Researcher: The target is a DUF4192 family protein from Oerskovia, possibly just one domain of it: MTTTSVIDPREVLTLIPYQLGFAPDHSMVVMSLTSDESGRTSSGTIRRIDLPPTVDLVSLAGWAATETEQADGVLAVIYLDDTARAAQAAQMLRLRLDNLRAVLVVTADGWFDAEADVPDIKPLPQDATTRIGAAMILREEFYAPTRETMMGQPEID

The starting binder is a nanobody, numbered sequentially along its chain: EVQLVESGGGLVQPGGSLRLSCAASGFSVGFWSMSWVRQAPGKGLEWVSYIRAISGSTNYADSVKGRFTISRDNSKNTLYLQMNSLRAEDTASYYCARVILSRRRYDVWGQGTLVTVSS

Modelled complex:
Amino acid sequence: MTTTSVIDPREVLTLIPYQLGFAPDHSMVVMSLTSDESGRTSSGTIRRIDLPPTVDLVSLAGWAATETEQADGVLAVIYLDDTARAAQAAQMLRLRLDNLRAVLVVTADGWFDAEADVPDIKPLPQDATTRIGAAMILREEFYAPTRETMMGQPEID
Amino acid sequence: EVQLVESGGGLVQPGGSLRLSCAASGFSVGFWSMSWVRQAPGKGLEWVSYIRAISGSTNYADSVKGRFTISRDNSKNTLYLQMNSLRAEDTASYYCARVILSRRRYDVWGQGTLVTVSS
Repeated sequence: MTTTSVIDPREVLTLIPYQLGFAPDHSMVVMSLTSDESGRTSSGTIRRIDLPPTVDLVSLAGWAATETEQADGVLAVIYLDDTARAAQAAQMLRLRLDNLRAVLVVTADGWFDAEADVPDIKPLPQDATTRIGAAMILREEFYAPTRETMMGQPEID
Repeated sequence: EVQLVESGGGLVQPGGSLRLSCAASGFSVGFWSMSWVRQAPGKGLEWVSYIRAISGSTNYADSVKGRFTISRDNSKNTLYLQMNSLRAEDTASYYCARVILSRRRYDVWGQGTLVTVSS
């Protein structure tokens, strides 16, 4: 699978909705990272799961471990306004995944690093200002604003 | 092979500045949390600063906050520690280290570079 290098958090956060086909909400996303023999790292498979208030965070971390079993590293992105619960999810991931590299949290106000001592909330990137977003706009690629919007679209033969 | 090689240490007078470098090979420095750790002669290890994988968020030990700056250059695969307003108590061997997030421990260390702050 051809993938774009995603060292920059702005590029990661831009890529995910295009890969999923919608802007995630109340979700955990895990991105597999693969490294070649020289240590050069690239993004791989992206997987998403719902984060309802009732979800068992231990089971969630188990799901993440299963989905990323073959990965050299894992980047997790938690889409949740409840930052205390996002922190609990991040803790479970850290305890469960030996290959976890980072956990980012996305809220209505922006994004931050879950493992930083003091959250520094930054605005989500505008697509046109990132390499990935600009490329998608030039190719006229789109994603739905919500999962419900995407799932409610009529089927096209 | 994964390696970290520090450089830039030396003798400096109090109030002076030094910039330490940590050249990484065998992995991409931007995808790992990295720390500077120091050891004063005859003392234990003391954490100095970190920079977070991906996000690049930083933090510092209280003893160096406002004087030291950690940074990285992903294109050169190199970690830096800019040390300003140096004091005698900053005398130490300085190590860069790669962090295993799940254990908050270090799996790869450099050999260290000695900084001596003396008149």

How does it sit?

Modeller: Every structure and every effect on binding here is computed, not measured. In CDR1, S28 hydrogen-bonds to the target's G39, F31 lies against its V6, I7, L33 and T41, and W32 meets its R101. In CDR2, A53 also meets R101, I54 rests on the target's P9 and A102, and Y50, R52, S55 and N59 engage its acidic D113, E115 and D117. CDR3 reaches the target's R94, D98, L100 and E115.

Researcher: What does S55G/S57I do in CDR2?

Modeller: The modelled interface deteriorates sharply, leaving no reliable pose. S55 lay against the target's W111 and hydrogen-bonded to D113, while S57 only grazed D113 and A116. Glycine's missing hydroxyl or isoleucine's bulk could be responsible.

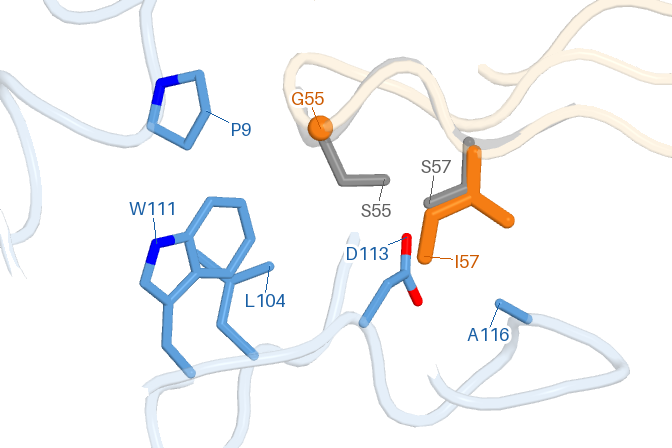
S55G/S57I overlaid on the earlier pose, with old side chains gray, new ones orange and target residues, including W111, D113 and A116, blue. The close-ups each come from a single predicted structure, whose polar contacts are dashed; the text counts only contacts that most of the models share.

Researcher: And W32D/S57K?

Modeller: It scores far below the baseline and cannot be placed with confidence. W32 offered a broad ring to the target's R101. Aspartate might pair with arginine but covers much less surface, and the accompanying lysine prevents blaming either edit alone.

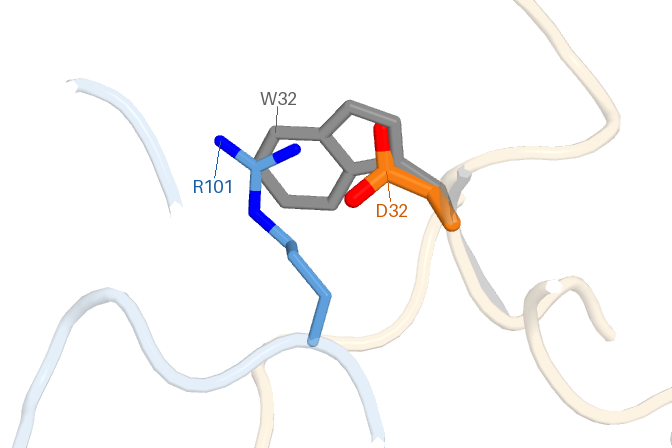
W32D overlaid on the earlier pose, beside the target's R101.

Researcher: What about N59Y on its own?

Modeller: That is predicted to destabilize the complex greatly, and no dependable pose emerges. N59 hydrogen-bonded to the target's D117. Tyrosine can donate a hydrogen bond too, but probably reaches too far to replace the compact amide.

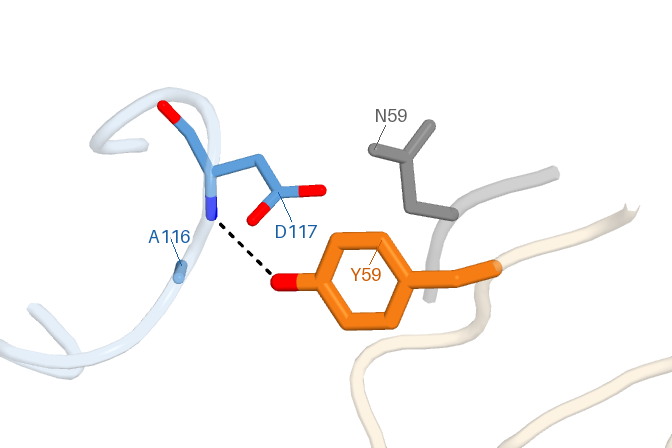
N59Y in CDR2, near the target's A116 and D117.

Researcher: How does A53M/S102G fare?

Modeller: Far below the baseline, with its placement uncertain. A53 sat against the target's R101, and S102 in CDR3 hydrogen-bonded to its D98. Methionine may crowd a snug spot, or glycine may loosen the loop.

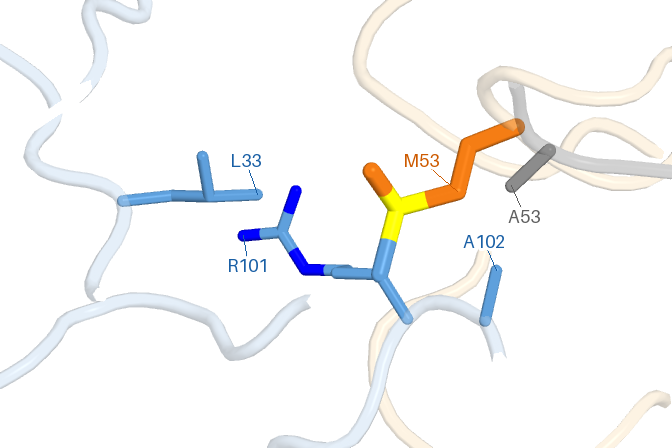
A53M with the target's L33, R101 and A102.

Researcher: Suppose CDR3 takes L101T/S102A.

Modeller: The modelled interface deteriorates. The binder's L101 touched the target's R94, L100 and E115, and S102 bonded to D98, but neither smaller replacement holds a lasting contact. The binder's R103 and R104 also lose their salt bridges to D98 and E115. Although its R52 picks up E115, CDR3 seems to let go.

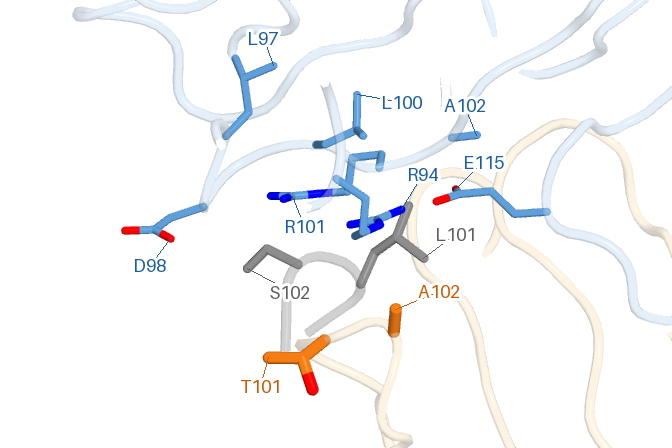
L101T/S102A with target residues including R94, D98, L100 and E115.

Researcher: What happens with G26R in CDR1?

Modeller: This variant scores above the starting design and becomes the baseline. Glycine skimmed the target's S38 and G39, and arginine also brushes E37, while the binder's S28 loses its backbone-to-backbone hydrogen bond with G39. A positive charge near E37 may help, but these light contacts don't explain the gain.

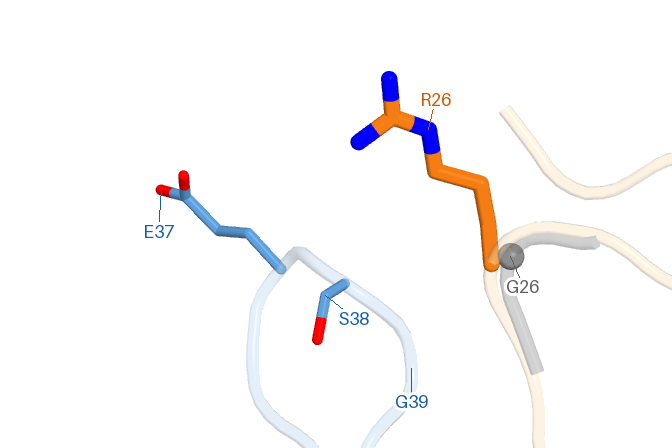
G26R beside the target's E37, S38 and G39.

Researcher: With R26 in place, what of F31Q/S55M?

Modeller: Strong destabilization is predicted, with no trustworthy pose. The edits remove both the ring resting on the target's V6, I7, L33 and T41 and the hydroxyl bonded to its D113. Either could matter, though this is another severe drop involving S55.

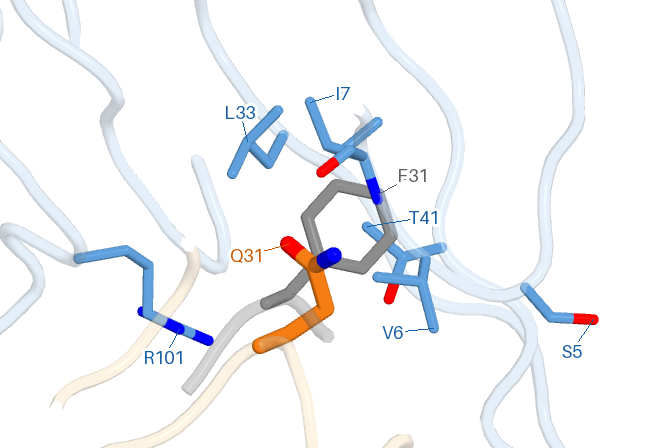
F31Q with target residues including V6, I7, L33 and T41.

Researcher: And R104Y in CDR3?

Modeller: It scores below the baseline. R104 sat near the target's R94, a like charge, so removing it might seem helpful. But tyrosine finds no stable partner, and the binder's L101 comes away from R94, L100 and E115. The binder's R52 gains E115 and A116 while nearing R94 itself. R104 may help hold the loop's shape.

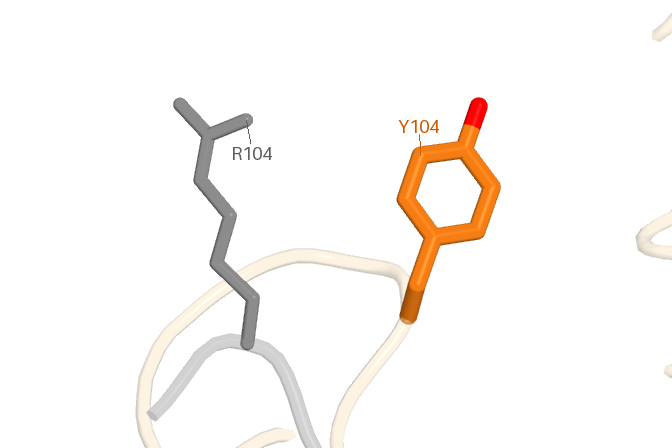
R104Y with the old binder overlaid on the new pose, and no target residue close enough to draw.

Researcher: What comes of F31E/S57A?

Modeller: The modelled interface improves, and both edits join R26 in the baseline. E31 gives up phenylalanine's contact with the target's V6 and I7 but keeps L33 and T41, hydrogen-bonds to T41 and forms a salt bridge with R101. The binder's S28 regains its backbone bond to G39 and adds bonds to T41, though its L101 loses R94, L100 and E115. A57, like serine, hardly reaches D113 and A116. The polar network around E31 is the likelier cause, but neither edit appears alone.

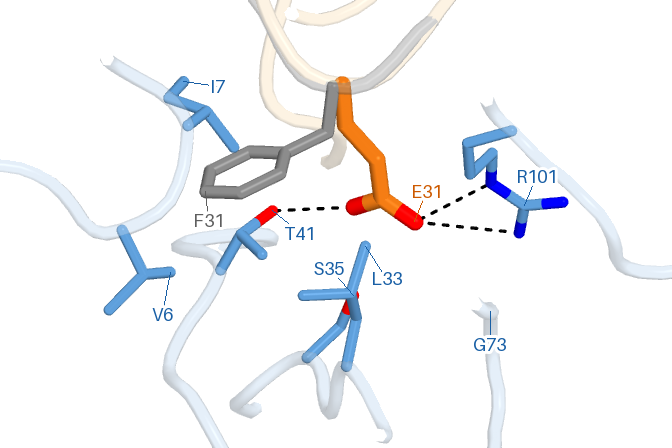
F31E with target residues including L33, T41 and R101.

Researcher: Does Y50R suit the target's D117?

Modeller: It is predicted to destabilize the complex. Y50 in CDR2 leaned on D117 and hydrogen-bonded to its side chain and backbone. Arginine offers only a salt bridge, which apparently cannot repay that fit.

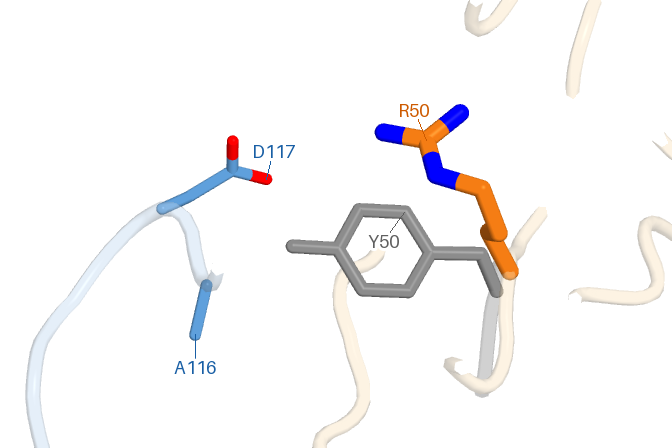
Y50R near the target's A116 and D117.

Researcher: How about F27Y/G30L in CDR1?

Modeller: The pair scores below the baseline. Position 27 only skims the target's S38 and G39 with either ring. L30 presses against its I7 and D8, where glycine just grazed I7, and the binder's E31 gains a hydrogen bond to S35. However, the binder's S28 loses bonds to T41 and one to G39, so the added bulk may displace the loop.

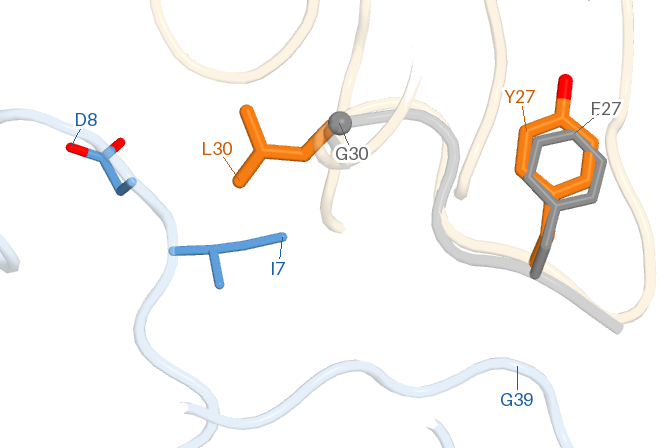
F27Y/G30L with the target's I7, D8 and G39.

Researcher: What does I54K do?

Modeller: The modelled interface deteriorates drastically, and the binder has no convincing placement. I54 in CDR2 nestled among the target's I7, P9, L75 and A102. Lysine would bring a charge into that hydrophobic patch, near the target's positive R101, which probably explains the result.

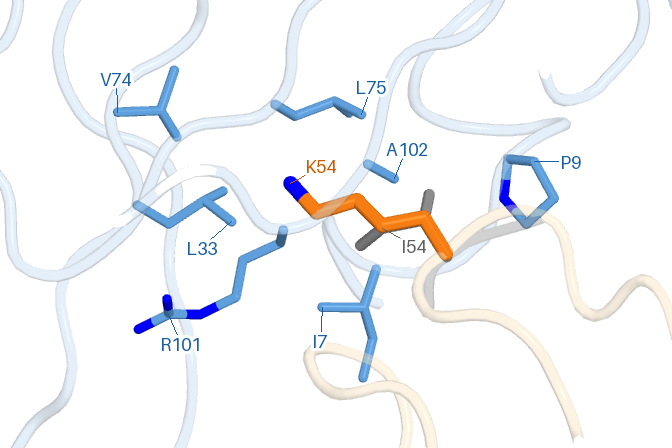
I54K overlaid on the earlier pose, among target residues including I7, P9, L75, R101 and A102.

Researcher: And the conservative pair Y50F/R52K?

Modeller: It scores about level with the baseline and is not kept. Without the hydroxyl, F50 loses the target's D117. K52 retains arginine's salt bridges to D113 and E115, stays near R94 and adds a hydrogen bond to the target's R101 backbone. The binder's S55 leaves W111, while its L101 and S102 gain R94, and S102 also bonds to the L97 backbone. Gains and losses may cancel.

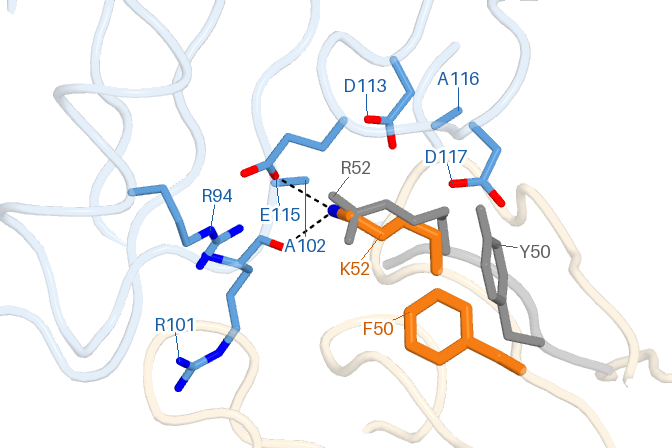
Y50F/R52K with target residues including R101, D113, E115 and D117.

Researcher: What about R26I/W32Y?

Modeller: That is predicted to destabilize the complex severely, with no credible pose. In this baseline, R26 hydrogen-bonds to the backbone of the target's E37, which an isoleucine side chain cannot do, and tyrosine offers its R101 a smaller ring than W32. Their shares of the loss are unresolved.

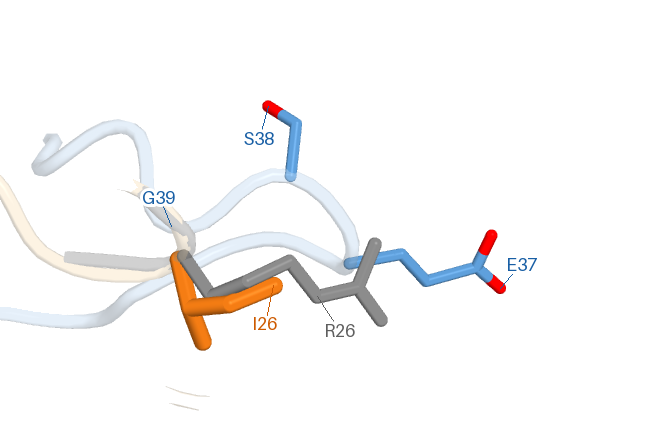
R26I overlaid on the earlier pose, beside the target's E37, S38 and G39.

Researcher: And S102D in CDR3?

Modeller: The modelled interface is essentially unchanged, so serine stays. S102 no longer has a persistent target contact in this baseline, and aspartate makes none either.

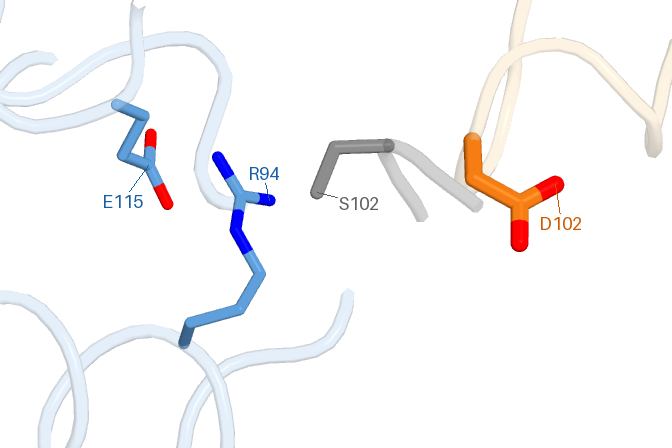
S102D with the target's R94 and E115.

Researcher: Which design comes out best overall?

Modeller: G26R/F31E/S57A scores far above the start, with a moderately confident predicted interface. Its sequence is: EVQLVESGGGLVQPGGSLRLSCAASRFSVGEWSMSWVRQAPGKGLEWVSYIRAISGATNYADSVKGRFTISRDNSKNTLYLQMNSLRAEDTASYYCARVILSRRRYDVWGQGTLVTVSS

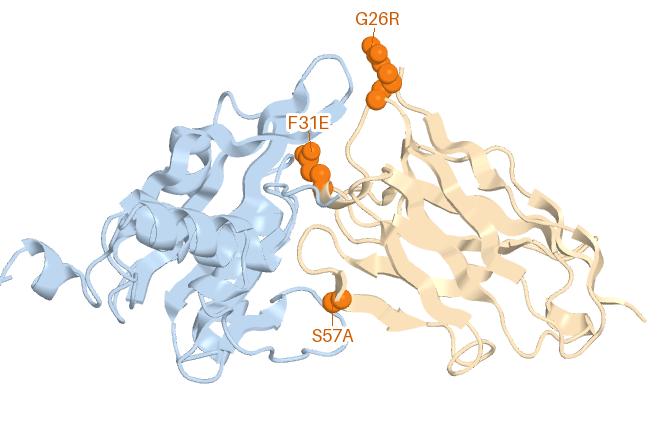
The final complex, with the target pale blue, the binder pale orange and the side chains changed by G26R/F31E/S57A as orange spheres.

Researcher: So what does this target want from a binder?

Modeller: The predictions favor an interface carried by CDR1 and CDR2, with framework N74 touching the target's I7. In CDR1, they favor arginine at 26 by the target's E37, serine at 28 bonding to its G39 and T41, and glutamate at 31 joining its T41 and R101. In CDR2, they favor hydrophobic I54 in the patch around the target's P9 and L75, a positive side chain at 52 for its D113 and E115, and compact N59 alongside Y50 at its D117. W32 and small residues at 53, 55 and 57 look worth keeping, though that evidence comes from paired edits.

The predictions disfavor lysine at 54, tyrosine at 59, arginine at 50 and added CDR1 bulk that disturbs S28. CDR3 ends without steady contacts, yet R104Y and L101T/S102A scored lower in earlier baselines, so it may not be free to vary.